# Reading an antibody interface with ribosomal protein uS5m

The target is the S5 DRBM domain of the small ribosomal subunit protein uS5m from Saccharomyces cerevisiae: LTMKPLVMKRVSNQTGKGKIASFYALVVVGDKNGMVGLGEGKSREEMSKAIFKAHWDAVRNLKEI

The starting binder is an antibody Fv: VH: EVTLKESGPALVKPTQTLTLTCTFSGFSLSSYLSAGGWIRQPPGKALEWLANIYWNDSEYYNPSLKNRLTISKDTSKNQVVLTMTNMDPVDTATYYCARYTYHSFDVWGQGTMVTVSS VL: DIQMTQSPSSLSASVGDRVTITCLASEDIDDELAWYQQKPGKAPKLLIYAADNLESGVPSRFSGSGSGTDYTLTISSLQPEDFATYYCQQDDLFPYTFGGGTKVEIK

Structure prediction before any mutation:
């Protein structure tokens, strides 16, 4: 499988619910053989964790095209 | 099999700078999403996280110690290095390096005891 | 900083007892919690990650549960080798923080 980040951004939302700063990643994975998955991930910690979660989500969502 | 080993001095005088090195075996620090960190434990007390470093060279520090800590890595030697300035007797602790997996510290070194005294 | 409050601080139990240790976070940590076992003179050993996932090679008598701010480590049938101090740790937000530990003594 190959992975490509499509979106990587820091999201900050200062509400009365407390701390909400986070990192967001959108990734696509594919096997170059007709299977593609799209995944999203979020982390309050840092971008690497958001990417890790997004990659896992993308693998779970693999579909034929 | 992944192992980590800390090295550095066992005794440091107050105000001196401590440098600790963690050598990874069986796992490459150049690997995608690789991460390592340092945690310390004063005798008889709880664990305290110090710093993490990631595959993309991002560095994160415990803010209570941020001005005293520097974490770096040397991927050619497969090592993570911690430097802590202005050591004080309250910094006496066992210092551990550990691999971070984005949900836990899954492999720890044996730890190195650092005593700070005159 | 997210404070982790662990209870009890110590306990004494017999072989075969069911042991429960709790960890309370000062805010929701979204299941980003690990449990470690530490024996005297040794490094911590990972038991549970992401609140309820058993680490490979850890006996099935260990389990984790909880959500939000309240988390629990359970040892279903305490064994002599389970004498240790147990720590919870959140990794939802820097700085990562540990609970104060629970010392488990075997009678």
């Amino acid at each position: 499988l190959t992975m490509k980040p499509l979106v990587m951004k820091r999201v900050s939302n200062q509400t009365g619910k407390g701390k909400i700063a986070s990192f967001y990643a959108l990734v696509v994975v594919g096997d170059k053989n007709g299977m593609v998955g799209l995944g999203e991930g979020k982390s309050r910690e840092e971008m690497s964790k958001a990417i890790f979660k997004a990659h896992w989500d993308a693998v779970r969502n693999l579909k034929e095209i | 099999e992944v192992t980590l080993k800390e090295s550095g001095p066992a005794l440091v005088k107050p105000t001196q700078t401590l440098t600790l090195t963690c050598t990874f075996s069986g796992f490459s620090l150049s690997s995608y999403l690789s991460a390592g960190g340092w945690i310390r434990q004063p005798p008889g007390k709880a664990l305290e996280w110090l710093a993490n470093i990631y595959w993309n060279d991002s560095e994160y520090y415990n803010p209570s110690l941020k001005n005293r800590l520097t974490i770096s890595k040397d991927t050619s030697k497969n090592q993570v290095v911690l430097t802590m300035t202005n050591m004080d007797p309250v910094d006496t602790a066992t210092y551990y390096c550990a691999r971070y997996t984005y949900h836990s510290f899954d492999v720890w070194g044996q730890g190195t005891m650092v005593t700070v005294s005159s | 900083d997210i404070q982790m409050t662990q209870s009890p601080s110590s306990l004494s139990a017999s072989v075969g007892d069911r042991v429960t240790i709790t960890c309370l976070a000062s805010e929701d940590i979204d299941d980003e919690l690990a449990w470690y076992q530490q024996k005297p003179g040794k490094a911590p050993k990972l038991l549970i990650y992401a609140a309820d996932n058993l680490e490979s090679g850890v006996p099935s008598r260990f389990s984790g549960s909880g959500s939000g701010t309240d988390y629990t480590l359970t040892i279903s049938s305490l064994q002599p080798e389970d004498f240790a101090t147990y720590y919870c740790q959140q990794d939802d937000l820097f700085p990562y923080t540990f609970g104060g530990g629970t010392k488990v003594e075997i009678k």

The site on the target has two parts. A loop carries the charged trio Arg44, Glu45 and Glu46, and the adjoining helical surface presents Ser48, Lys49, Phe52, Lys53, Trp56 and Arg60. At the outset, the light chain supplies the salt bridges, while the heavy chain mainly provides packing.

Nothing here is measured: the structures are predictions, and each effect on binding is a judgement drawn from the computed interface. Antibody residues are marked heavy or light and numbered sequentially along each chain, rather than by an antibody scheme. Each variant is compared with the parent sequence, meaning the best design so far.

## 1. Heavy L33Q

Problem: Does the heavy L33Q variant still hold onto the target as well as before?

Solution: Yes, it is predicted to hold just as well. Heavy Leu33, in CDR-H1, rests against target Phe52. The longer, polar glutamine instead lies against target His55 and Trp56, with a backbone hydrogen bond to the latter. Despite extra packing elsewhere, this looks like an even trade, and the parent sequence stays.

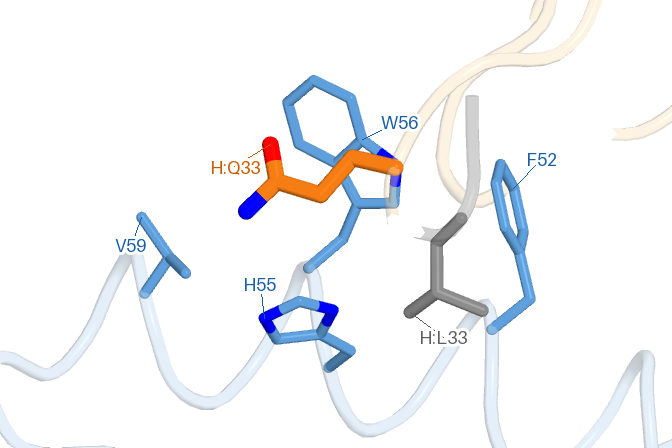
Heavy L33Q near target Phe52, His55 and Trp56, with the old binder laid onto the new pose, the old side chain gray, the new one orange and target residues blue. In every panel, a dashed line is a polar contact in that particular model; a bond that most other predictions lack is treated as absent in the text.

## 2. Light F94Y

Problem: Does light F94Y make this antibody a weaker binder of the target?

Solution: No, a stronger one, by prediction. Light Phe94, in CDR-L3, sits against target Glu45. Tyrosine keeps that contact and adds a backbone hydrogen bond with the same residue. A more polar ring plausibly suits this acidic loop, and the mutation is carried forward.

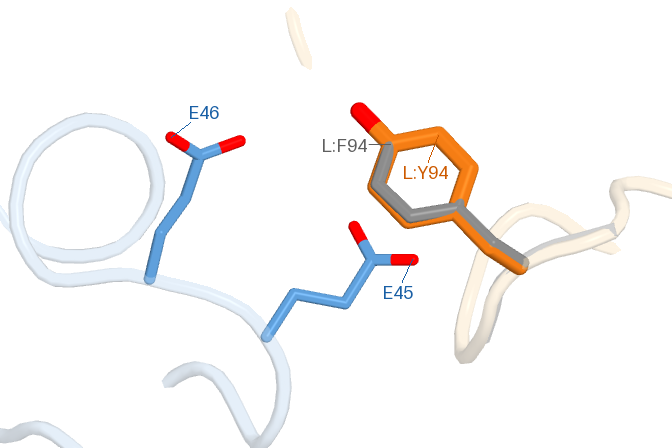
Light F94Y beside target Glu45 and Glu46, with the old binder laid onto the new pose.

## 3. Heavy W55A and Y100E

Problem: Would heavy W55A together with heavy Y100E make the binder better?

Solution: Probably not; it looks far worse in the prediction. In the parent sequence, heavy Trp55 in CDR-H2 only grazes target Ser48, while heavy Tyr100 in CDR-H3 hydrogen-bonds to target Lys49. The variant cannot be placed reliably on the target, so there are no new contacts to interpret. Removing two large rings may undermine the antibody's loops, but we cannot blame either mutation alone. Both are dropped.

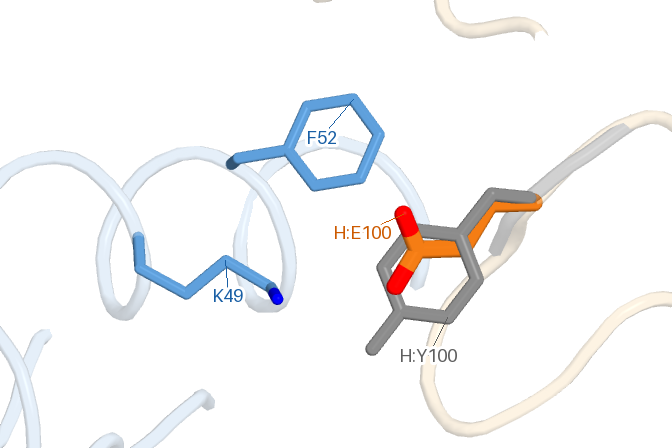
Heavy Y100E near target Lys49 and Phe52, with the old binder laid onto the new pose.

## 4. Heavy L33S and W55N

Problem: How would you characterise the impact of heavy L33S and heavy W55N on the bound state?

Solution: The modelled bound state is probably destabilised. Heavy Ser33 gives up leucine's contact with target Phe52 to touch and hydrogen-bond with target His55. Heavy Asn55 meets target Phe52, whereas tryptophan only brushes target Ser48. Heavy Tyr32 gains packing, but light Glu27 loses its salt bridge to target Arg44. That loss may outweigh the gains, though the two mutations cannot be separated. Neither is kept.

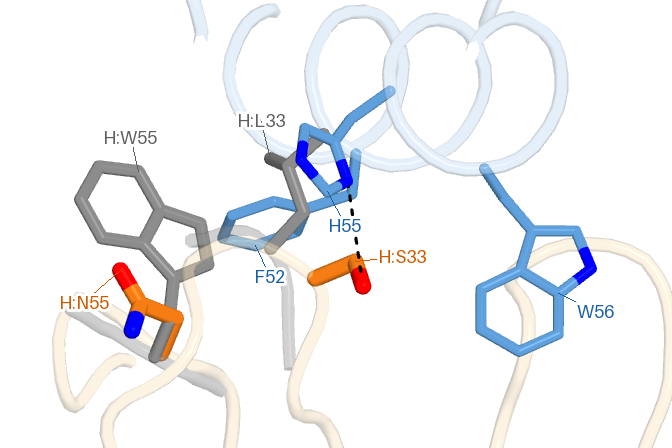
Heavy L33S and W55N near target Phe52, His55 and Trp56, with the old binder laid onto the new pose.

## 5. Heavy L33Q

Problem: With light Tyr94 in place, does the heavy L33Q variant hold on as well as the parent sequence?

Solution: Yes, about equally well, as computed. Glutamine again exchanges target Phe52 for His55 and Trp56, including the backbone hydrogen bond. The antibody shifts, so that heavy Ala35 gains contact with target Phe52 as heavy Tyr102 loses it. Packing seems to be redistributed without benefit, and leucine stays.

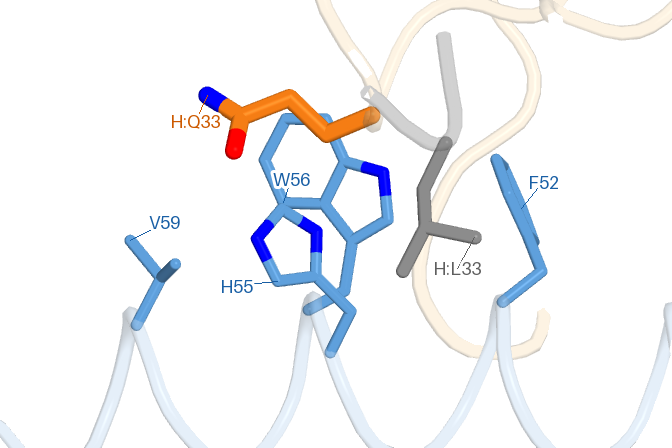
Heavy L33Q near target Phe52, His55, Trp56 and Val59, with the old binder laid onto the new pose.

## 6. Light Y94R

Problem: Does light Y94R weaken binding to the target?

Solution: No, it is predicted to strengthen it. Light Arg94 preserves tyrosine's packing and backbone hydrogen bond with target Glu45, and adds salt bridges to both Glu45 and Glu46. Arginine spreads its positive charge over a broad group at the end of a long chain, which likely lets it serve both acids at once. This variant becomes the parent sequence.

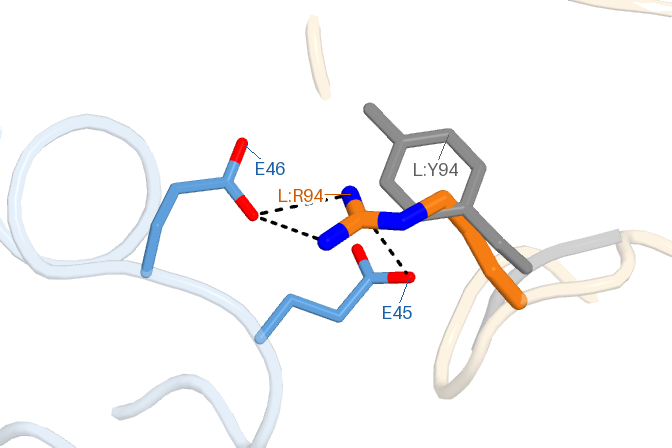
Light Y94R beside target Glu45 and Glu46.

## 7. Light R94K

Problem: Would light R94K make the binder better?

Solution: Probably not; its predicted binding looks worse. Light Lys94 retains the backbone hydrogen bond and salt bridge with target Glu45, but loses the packing there and the bridge to target Glu46. Its charge also sits near that of target Lys49. The antibody moves, and heavy Tyr100 and Tyr102 both let go of that target lysine. Positive charge alone appears insufficient, so arginine stays.

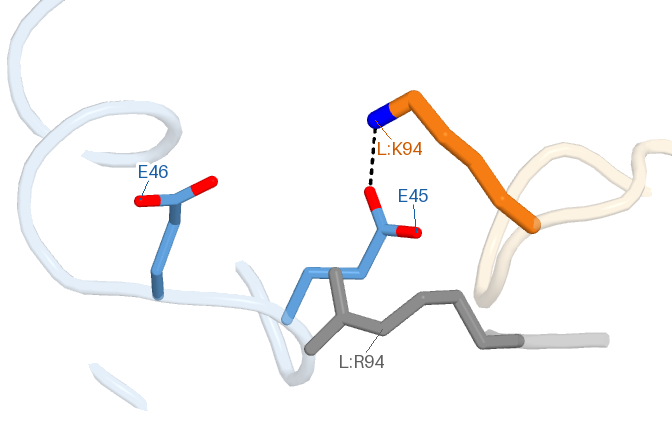
Light R94K beside target Glu45 and Glu46.

## 8. Heavy Y102V

Problem: What does heavy Y102V do to the bound state?

Solution: The computed bound state is essentially unaltered. Heavy Tyr102, in CDR-H3, leans on target Lys49 and Phe52. Valine touches both, and target Lys53 too, suggesting that a smaller nonpolar side chain can do this job. Elsewhere, light Asp91 loses its salt bridge to target Lys49, while light Ser26 gains a backbone hydrogen bond with target Lys17. The parent sequence is retained.

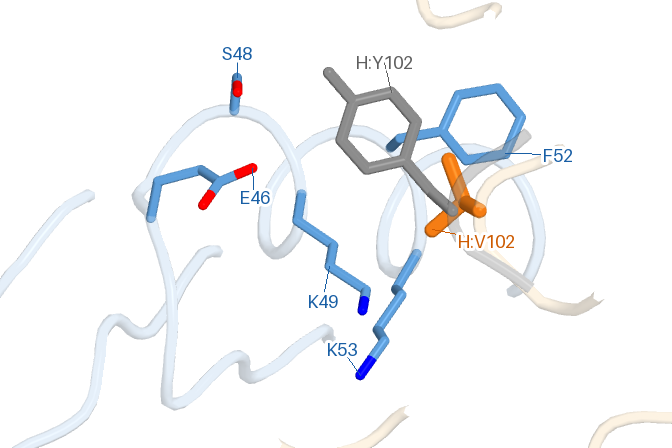
Heavy Y102V among target Ser48, Lys49, Phe52 and Lys53.

## 9. Heavy L33Q

Problem: With light Arg94 in place, does the heavy L33Q variant still grip the target as well?

Solution: Yes, the expected grip is much the same. This time glutamine stays against target Phe52, as leucine does, and hydrogen-bonds to the backbone of target Ser48. New salt bridges appear on the light chain, while light Tyr49 parts from target Trp56. Added contacts need not mean a better design, and the mutation is not adopted.

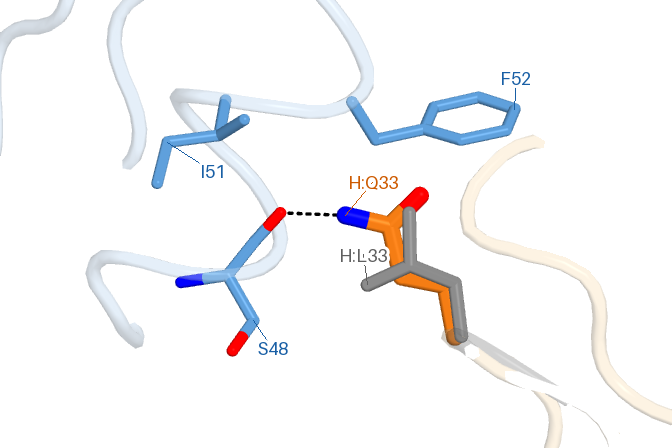
Heavy L33Q near target Ser48, Ile51 and Phe52.

## 10. Light R94T

Problem: Does light R94T make this antibody a weaker binder?

Solution: Yes, it is predicted to be weaker. Light Thr94 keeps only the backbone hydrogen bond with target Glu45. Short and uncharged, it loses arginine's packing and salt bridges. Heavy Tyr54 and Asn56 form new hydrogen bonds to the target's acidic pair, but apparently cannot make up the difference. Arginine stays.

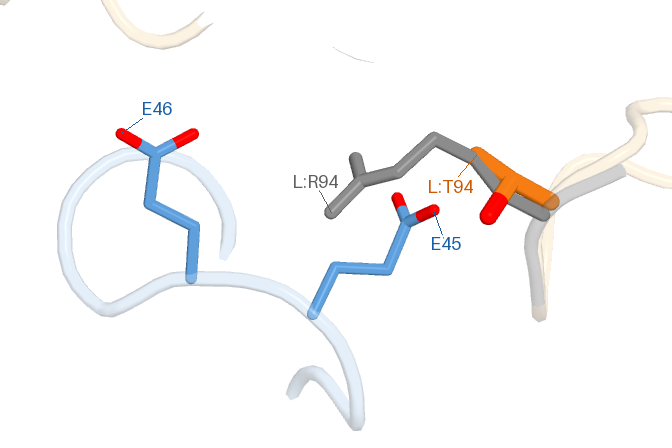
Light R94T beside target Glu45 and Glu46.

## 11. Light Y96W

Problem: Would light Y96W improve the binder?

Solution: Probably not; modelled binding looks unchanged. Light Tyr96, in CDR-L3, lies against target Glu45 and hydrogen-bonds to it. Tryptophan, another aromatic hydrogen-bond donor, does both as well, which may explain the tie. New polar contacts elsewhere bring no clear advantage, and tyrosine remains.

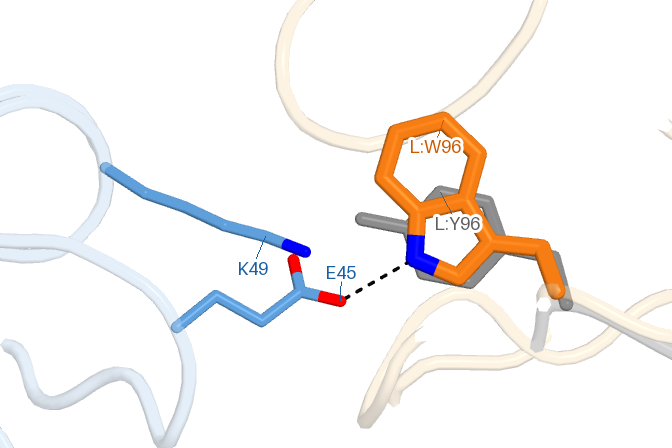
Light Y96W near target Glu45 and Lys49.

## 12. Light Y96R

Problem: How would you describe the effect of light Y96R on the bound state?

Solution: Its predicted stability is about the same. Light Arg96 replaces tyrosine's hydrogen bond and packing with a salt bridge to target Glu45, but also comes close to the positive target Lys49. Repulsion and lost packing may offset the new attraction, so a charge has to be judged against all its neighbours. The parent sequence stands.

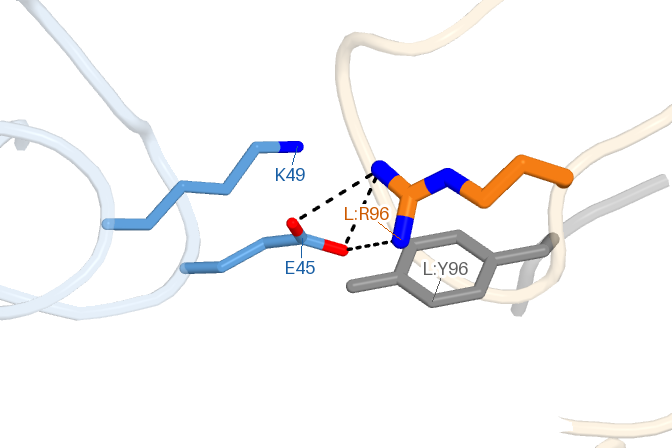
Light Y96R near target Glu45 and Lys49.

## 13. Heavy H103A

Problem: Does the heavy H103A variant still hold onto the target as well as before?

Solution: No, it is predicted to hold on less well. Heavy His103, in CDR-H3, sets its ring against target Phe52, whereas alanine makes no lasting contact with the target. Heavy Tyr102 and light Asp91 also release target Lys49, and light Tyr49 leaves target Trp56, although CDR-H1 and CDR-H2 gain packing. The histidine may both cover the helix and steady its neighbours, and it is kept.

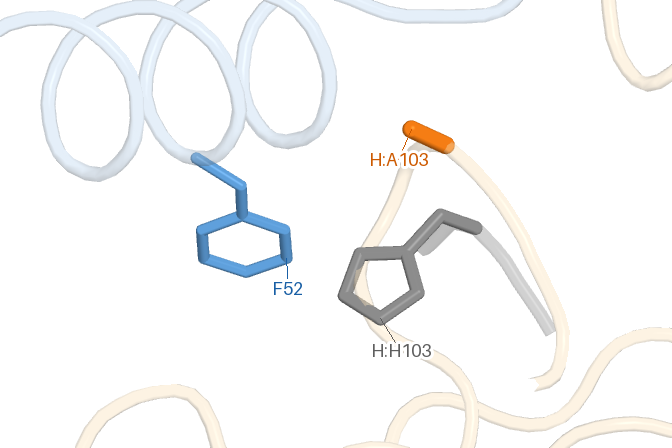
Heavy H103A beside target Phe52.

## 14. Light E32D and D92E

Problem: Do light E32D and light D92E together make a weaker binder?

Solution: No, a stronger one, according to the prediction. In CDR-L1, the shorter light Asp32 keeps the salt bridge to target Lys53 but gives up packing against it. In CDR-L3, the longer light Glu92 keeps the bridge to target Arg44 and adds packing. Since the charges are unchanged, a better fit of side-chain lengths is the likely reason, though neither mutation is tested alone. Both are carried forward.

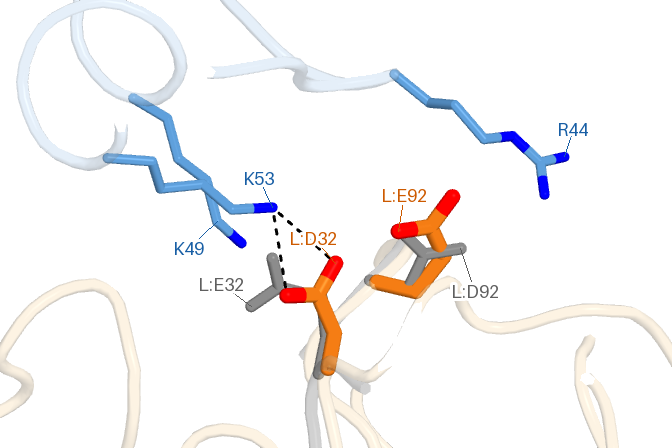
Light E32D and D92E with target Arg44, Lys49 and Lys53.

## What this target wants

The best design carries light E32D, D92E and F94R: VH: EVTLKESGPALVKPTQTLTLTCTFSGFSLSSYLSAGGWIRQPPGKALEWLANIYWNDSEYYNPSLKNRLTISKDTSKNQVVLTMTNMDPVDTATYYCARYTYHSFDVWGQGTMVTVSS VL: DIQMTQSPSSLSASVGDRVTITCLASEDIDDDLAWYQQKPGKAPKLLIYAADNLESGVPSRFSGSGSGTDYTLTISSLQPEDFATYYCQQDELRPYTFGGGTKVEIK

Its predicted binding is far better than that of the starting antibody, and its interface is modelled with moderate confidence.

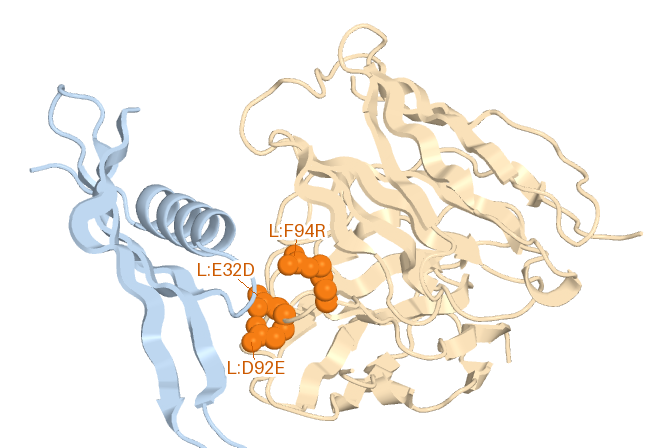
The whole final complex, with the target pale blue, the binder pale orange and side chains that differ from the start as orange spheres.

The predictions favor a light chain that matches the target's charges with side chains of suitable reach. Arginine is the best residue tried at light 94, where it bridges target Glu45 and Glu46. Around it, light Glu27 and Glu92 pair with target Arg44, light Asp91 with target Lys49, and light Asp32 with target Lys53. Light 96 engages target Glu45 and does about equally well with tyrosine, tryptophan or arginine.

Along the helix, the predictions favor heavy His103 against target Phe52 and Trp56, with heavy Tyr100 hydrogen-bonding to target Lys49. Light Tyr49 and Asn53 also cover target Trp56. Heavy 102 tolerates tyrosine or valine, and heavy 33 leucine or glutamine.

They argue against replacing light Arg94 with lysine or threonine, trimming heavy His103 to alanine, and above all combining heavy W55A with Y100E. Heavy L33S with W55N is probably best avoided too.